The target is the cell division protein SepF.

Target sequence: MAIKDFVGKMKGNEDEYMELEGEEAQVDKRMLVEVERLDNYADSDRLQRKVREGNILLVKIRDLKAKDMEELKRSVEKLRKTCLAINGDIAGLGEDWLVLTPSTAMVHREQAS

Starting binder sequence: SPPPYELISVIKDENGEEQVLGFKPAGGNISEVEALLLVLRDILRRRFPGYPPEAIDRVIEVVRRKVEAA

A model of the two together, with the target as the first chain:
Amino acid sequence: MAIKDFVGKMKGNEDEYMELEGEEAQVDKRMLVEVERLDNYADSDRLQRKVREGNILLVKIRDLKAKDMEELKRSVEKLRKTCLAINGDIAGLGEDWLVLTPSTAMVHREQAS
Amino acid sequence: SPPPYELISVIKDENGEEQVLGFKPAGGNISEVEALLLVLRDILRRRFPGYPPEAIDRVIEVVRRKVEAA
């Protein structure tokens, strides 16, 4: 007997966000993986809210870094404090990207972070 | 085989203290985007260990398109 198995197709093949679901009837919280940009300091408010909501954010920082490194540093410091406050993580990937995670989706790394 | 990325310091504050540690592609075999997607895949596999790998891979492919368009 099939229990509403995964026979259907994924709905997110053209959408801006994807859903991942648990296996059991647990407290349901959708986790989205979002591709974002940090182009100015004001963007950090939106990113802060989204990571607090439990989403994984992949954030392009290249243009702001080239335009205004000091604004980038202030923005990242704000985001870092948010990630620390929720026991999540923030990590750079290469020179152009940041990864922000909630506590439920940590970046695997050694104790030094 | 060696890991696809290595640890770096990305951002330092005005005191020279490292604010954000990060990773870069190891060697010349993969791009930054590929390394980003490998890290994402690892995150998702750890968070959802019972999900079929192909379901996770479909998420990765959607994200790849968005990253490449960003």

All structures and binding outcomes here are predictions drawn from a modeled interface, not measurements.

What happens when the starting binder receives F23→P + I43→Q?

Prediction: The mutant is strongly disfavored by the calculation, and the model cannot place it reliably. Originally, F23 in the binder's second strand touches target A91, L93 and V107 and forms backbone hydrogen bonds with target G92 and G94, while I43 in its first helix meets target A105 and V107. Proline lacks a backbone NH and glutamine is polar, so both strand pairing and hydrophobic contact may suffer.

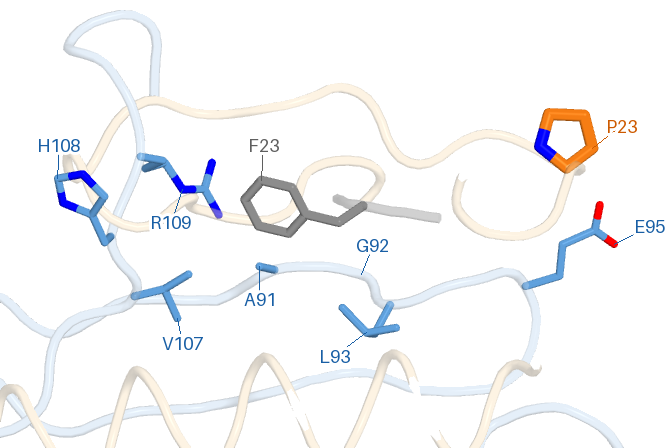
F23→P laid onto the earlier pose, with the old side chain gray, the new one orange, and target residues including A91, L93 and V107 blue. These views use one predicted model apiece and draw its polar contacts as dashes; the discussion ignores those that don't recur across predictions.

How does L7→R + F23→L + E32→Y compare with the starting design?

Prediction: It is far less likely to bind, by the model. The binder shifts, and its L23 only grazes target L93. In the first helix, binder Y32 still touches target G94 but lacks glutamate's hydrogen bonds to the backbone of target E95 and D96. These losses probably matter more than binder position 7, which has no consistent contact in either form.

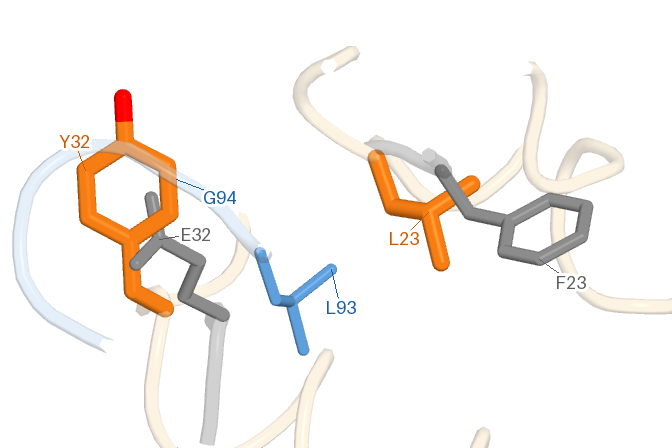
F23→L + E32→Y near target L93 and G94, with the old binder laid onto the new pose.

What does E32→D + R47→E do to the starting design?

Prediction: The pair is predicted to be highly deleterious. Binder D32 is no longer close to the like charge of target D96, but it loses the hydrogen bonds to that loop, perhaps because it is shorter. Binder position 47 trades target T104 for S103 and A105 as the pose moves.

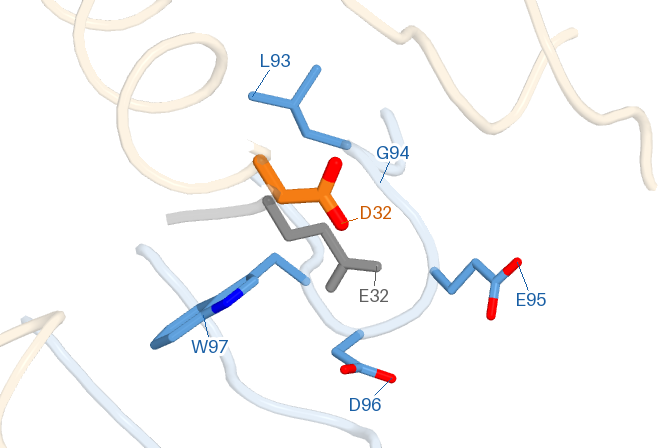
E32→D beside target G94, E95 and D96.

How does the starting design respond to F23→R + V67→I?

Prediction: The calculation disfavors this mutant. In the second helix, binder I67 retains valine's contacts with target V35 and W97. Binder R23, however, loses phenylalanine's packing and strand pairing in a shifted pose, making it the likelier cause.

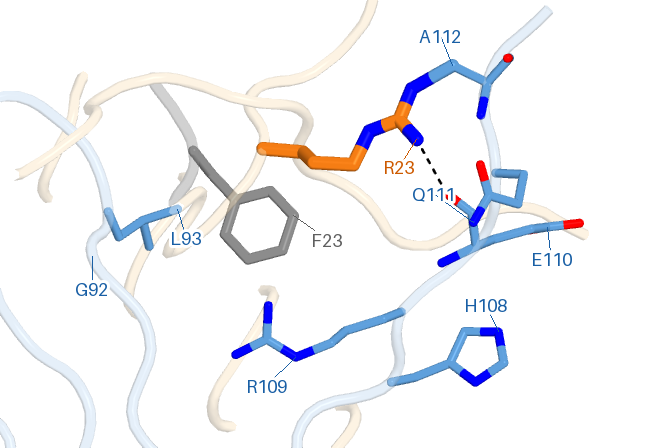
F23→R near target G92, L93 and R109.

What follows from G22→K + K66→A in the starting design?

Prediction: Binding becomes less likely, by the model. Binder G22 hardly reaches target G92, whereas lysine forms a salt bridge with target E95, and binder position 66 still touches target V35. Yet the binder moves and its Q19 loses a hydrogen bond to target R80. A new salt bridge need not improve the interface as a whole.

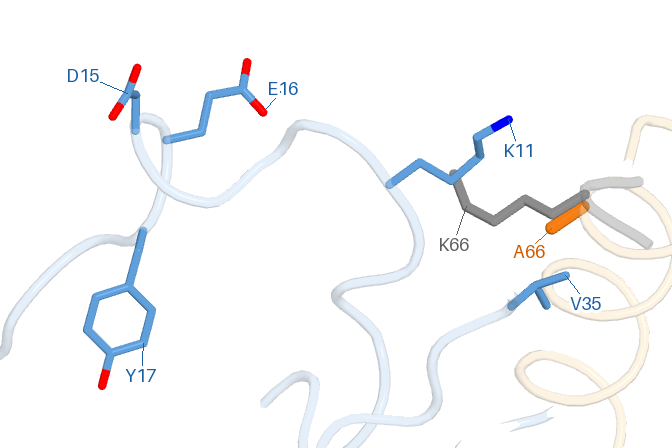
K66→A with target V35, E16 and Y17.

What is the effect of G22→V + L36→V on the starting design?

Prediction: The pair is favored by the calculation and is carried forward as the best design so far. Binder V22 rests against target G92 and G94, while binder V36 keeps leucine's contacts with target L58, L93 and W97. The binder's P3 and Y5 also engage the target's V107–H108 segment, although some hydrophobic contacts elsewhere disappear. Valine suits a strand better than glycine does, which may help, but the mutations cannot be credited separately.

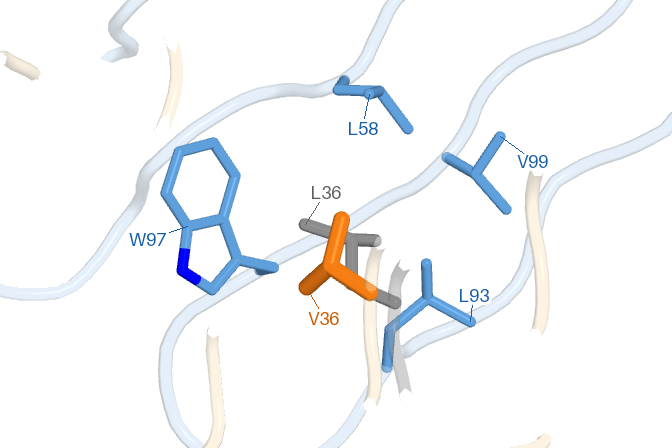
L36→V among target L58, L93, W97 and V99.

With those in place, what does I11→W + Q19→Y + L21→S do?

Prediction: The combination is predicted to be beneficial, and all three mutations are kept. In the first strand, binder I11 only brushes target L98, while the larger tryptophan reaches target I61 and V76. Binder Y19 gives up glutamine's side-chain hydrogen bond to target R80 but retains the backbone bond and packing. Binder S21 loses contact with target R109 yet still pairs with target G92. Added hydrophobic burial may outweigh the losses.

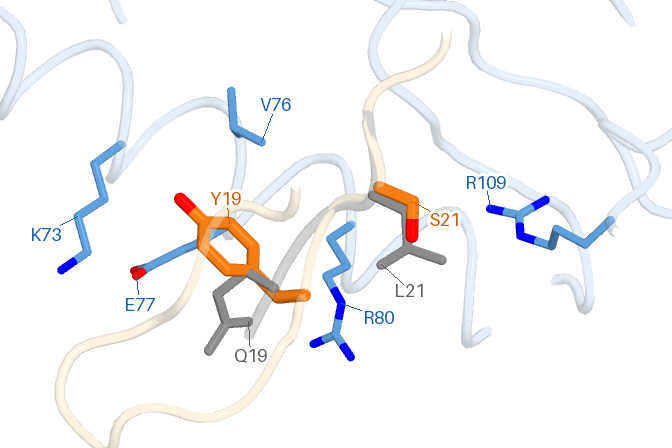
Q19→Y + L21→S near target V76, E77, R80 and R109.

How does adding V20→L + A55→E affect that design?

Prediction: The mutant is more likely to bind, by the model, and becomes the best design so far. Binder V20 touches only target A91, whereas leucine also reaches target V76, I90 and L98. The binder's W11 and Y19 gain contacts along the target helix too. Since binder position 55 makes no lasting contact before or after, fuller occupation of this hydrophobic patch is the likelier explanation.

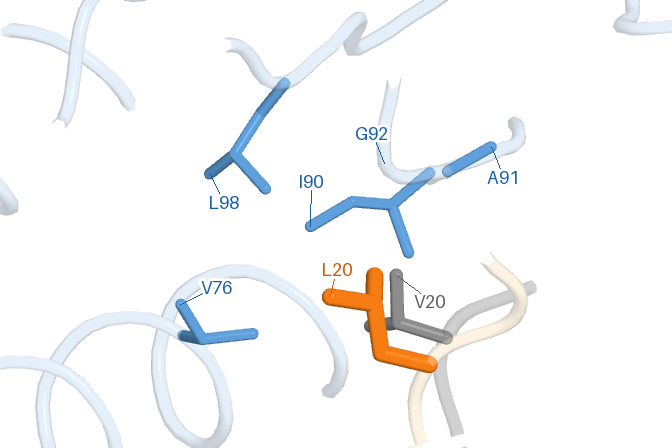
V20→L among target V76, I90, A91 and L98.

What if the best design so far receives V36→F + F48→N?

Prediction: The calculation strongly disfavors the pair. In a binder loop, F48 lies against target V27, D28 and M31, all of which asparagine abandons. Binder F36 keeps target L58 and L93 but exchanges W97 for V99, and the pose changes. Lost loop packing, excess bulk on the helix, or both could be responsible.

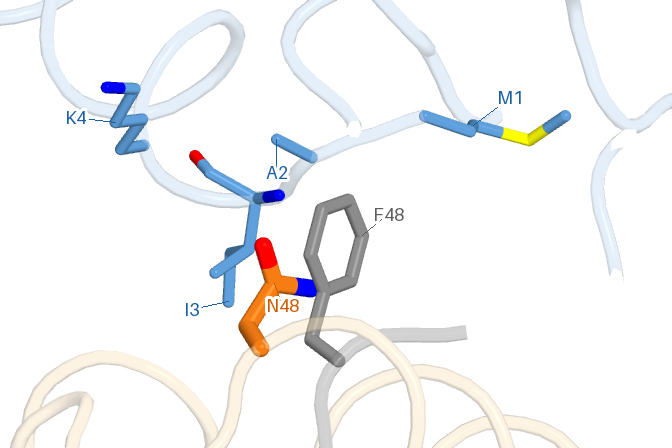
F48→N near target M1, A2, I3 and K4, with the old binder laid onto the new pose.

How does S21→I + V67→L fare against the best design so far?

Prediction: It is predicted to be deleterious. The local contacts do not explain why: binder I21 keeps the backbone bond to target G92, and binder L67 adds target L58 to V35 and W97. Farther away, the binder's P3 and Y5 lose packing against target V107, H108 and E110, which may contribute.

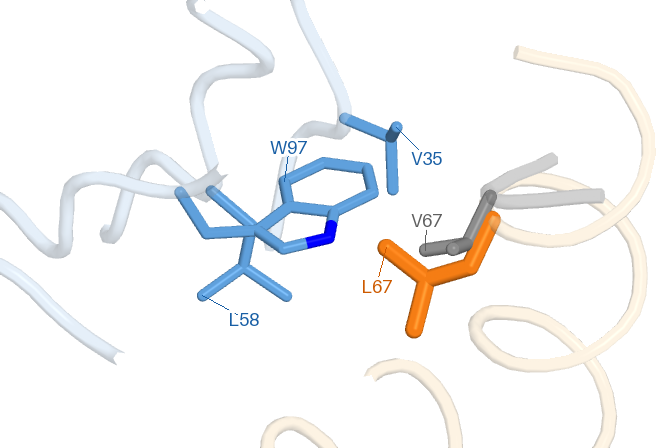
V67→L beside target V35, L58 and W97.

What comes of making Y19→E + V62→L instead?

Prediction: By the model, binding is far less likely. Binder Y19 spreads across target V76, E77 and R80, while glutamate scarcely reaches R80 and might be repelled by E77. Binder L62 also loses valine's contacts with target E23 and A25, so the cost may be shared between separate regions.

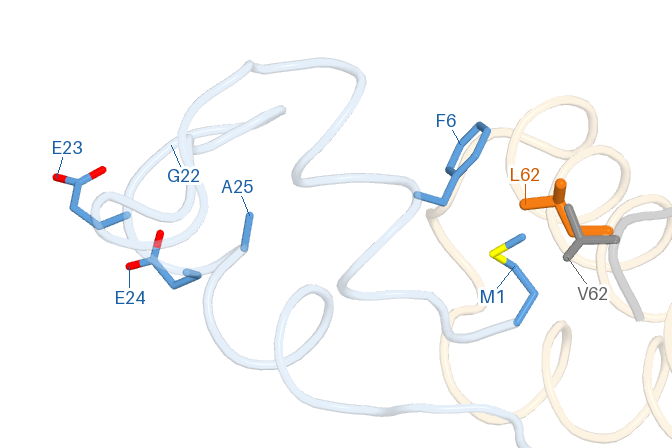
V62→L near target E23, E24 and A25.

What does V22→F + F48→Y do to the best design so far?

Prediction: The pair is predicted to be about neutral and is not carried forward. Binder F22 extends beyond target G92 to I61 and L98, and binder Y48 preserves the loop's packing while adding a hydrogen bond to target D28. These gains may be offset as binder Y19 leaves target V76 and E77 and binder Y5 loses its bond to target H108.

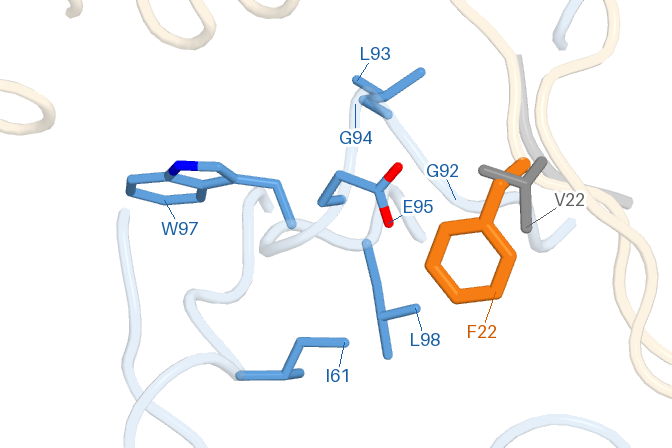
V22→F with target I61, G92 and L98.

How does Y5→H + D42→N + A70→E compare with the best design so far?

Prediction: This mutant is heavily disfavored by the calculation. Binder A70 touches target W97 and bonds through its backbone to target K60; glutamate loses both interactions and only skims the basic residues nearby. Binder H5 keeps the bond to target H108 but loses V107, and binder N42 loses a marginal contact with target H108. The pose shifts, possibly because both ends of the binder loosen.

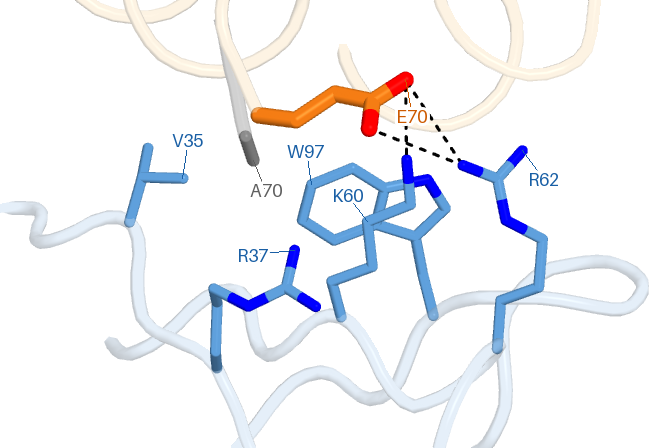
A70→E near target R37, K60, R62 and W97.

What is the effect of L20→N + E55→D?

Prediction: The mutant is less likely to bind than the best design so far, by the model. Binder N20 keeps target V76 and gains a hydrogen bond to the backbone of target G92, but loses target I90, A91 and L98. With binder position 55 still out of steady contact, a polar group in a hydrophobic patch is the probable cost.

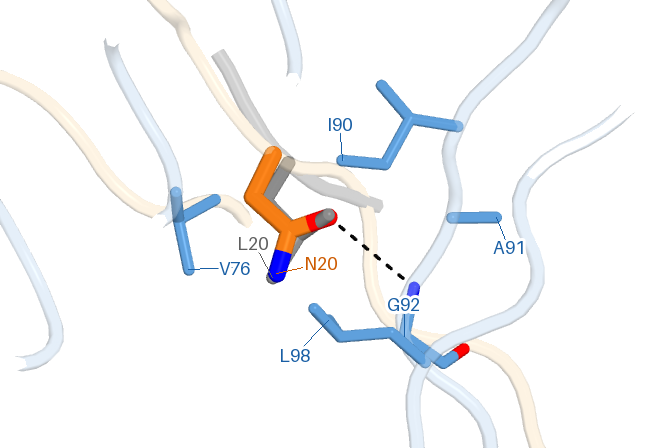
L20→N among target V76, I90, G92 and L98.

How does the best design so far respond to V22→P + V36→A + E55→I?

Prediction: A severely deleterious effect is predicted, and no dependable bound arrangement emerges. Proline may distort the binder strand beside target G92, and alanine may be too small to replace binder V36 against target L58, L93 and W97. There are no new contacts with which to check either idea.

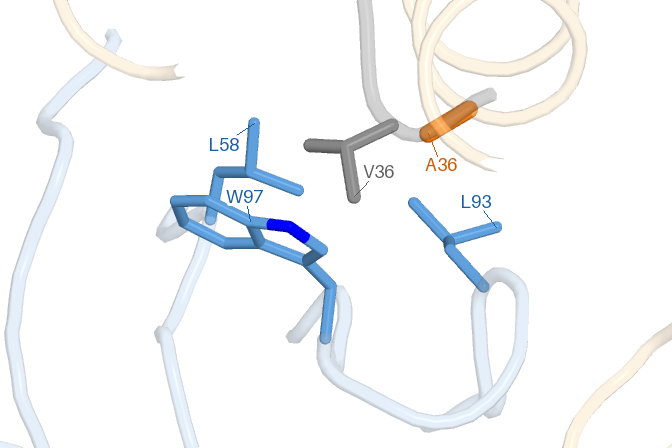
V36→A with target L58, L93 and W97.

What happens with R46→K + R47→K + Y51→F?

Prediction: The calculation disfavors them relative to the best design so far. Binder R46 leans on target H108, and binder R47 touches target T104 and bonds to its backbone; the lysines make only faint contacts. Binder F51 loses tyrosine's slight contacts with target I3 and V27. Charge is unchanged, so arginine's reach and broad guanidinium group may be what matters.

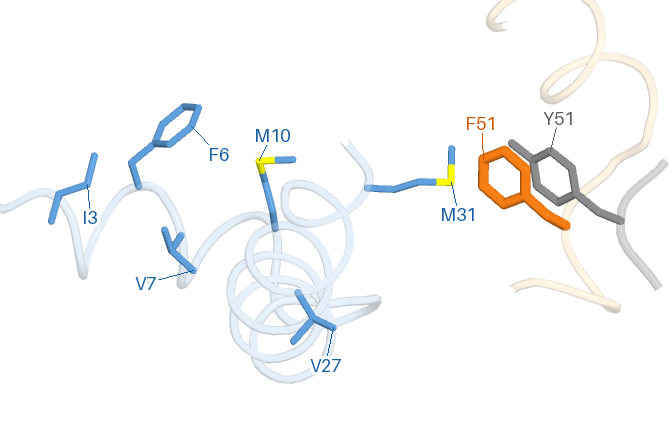
Y51→F near target I3, V27 and M31.

Where does Y19→H + V39→I + V59→I stand against the best design so far?

Prediction: The model makes it less likely to bind. Binder H19 still touches target R80 but loses the backbone bond to it, along with target V76 and E77. Binder I39 stays on target L93, while binder position 59 trades target A25 for a glancing contact with V33. The smaller ring at position 19 plausibly explains part of the decline.

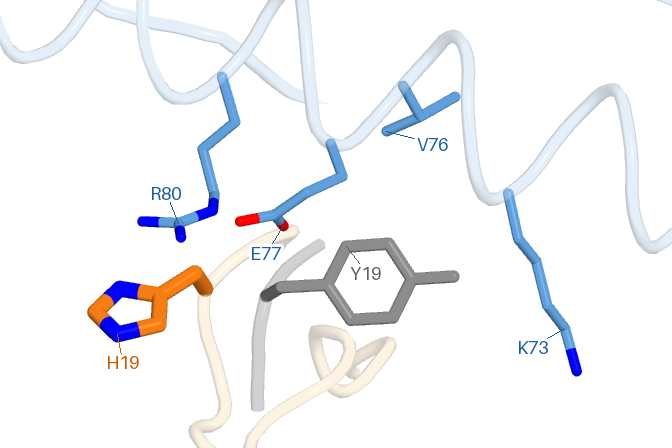
Y19→H beside target K73, V76, E77 and R80.

What does Y19→Q + F23→K do to the best design so far?

Prediction: The pair is predicted to be strongly deleterious. The pose changes and neither new residue holds a stable contact, so binder position 19 leaves the target helix and position 23 no longer pairs with target G92 and G94. Glutamine at position 19 reaches target R80 in the starting design, which suggests that losing binder F23 is the larger disruption.

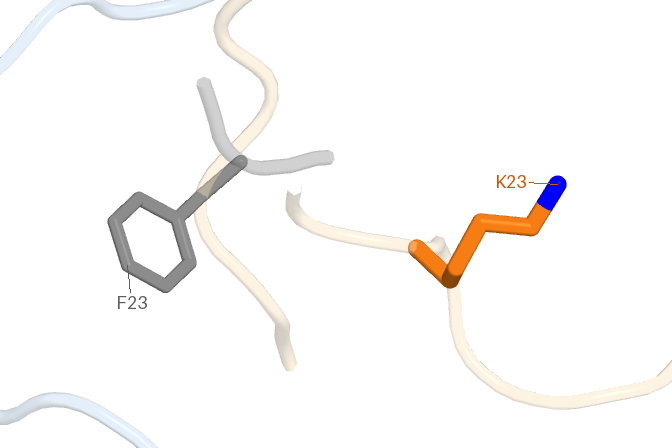
F23→K with the old binder laid onto the new pose and no target residue close enough to draw.

How does L20→M + K66→Y fare against the best design so far?

Prediction: The mutant is disfavored by the calculation. Binder M20 meets target V76, I90, A91 and L98 just as leucine does, although the neighboring binder Y19 slips off target V76. In the second helix, binder Y66 keeps target V35 and adds I3, but gives up lysine's hydrogen bond to the backbone of target E23. That missing bond, the looser Y19 or the cost of holding a flexible methionine in place could each contribute.

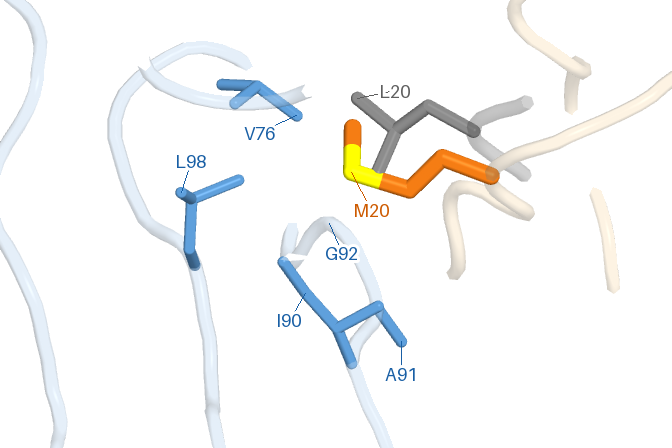
L20→M among target V76, I90, A91 and L98.

The best design overall carries I11→W + Q19→Y + V20→L + L21→S + G22→V + L36→V + A55→E. By the model it is far more likely to bind than the starting design, and its interface is predicted with confidence.

Final binder sequence: SPPPYELISVWKDENGEEYLSVFKPAGGNISEVEAVLLVLRDILRRRFPGYPPEEIDRVIEVVRRKVEAA

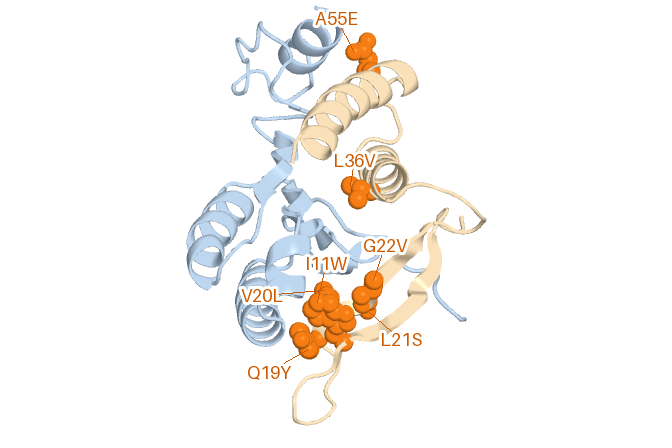
The whole final complex, with the target pale blue, the binder pale orange and the mutated side chains as orange spheres.

The predictions favor a binder strand whose backbone, at positions 21 and 23, pairs with target G92 and G94. Because the mutations come in groups, individual side-chain preferences are inferences. On this strand they point to phenylalanine at 23, leucine at 20 for the patch of target V76, I90, A91 and L98, and tyrosine at 19, which joins binder W11 against the target helix. Serine suffices at binder position 21, and valine or phenylalanine appears acceptable at 22.

On the binder's helices, the predictions favor medium-sized hydrophobic residues at 36, 39, 43 and 67, facing target V35, L58, L93, W97 and V107. Around them, the binder seems best served by glutamate at 32 for hydrogen bonds to the target backbone, arginines at 46 and 47, an aromatic ring at 48 and alanine at 70. The predictions argue against proline in the pairing strand, polar replacements at binder positions 20, 23 and 48, and charges added merely because an opposite charge lies nearby.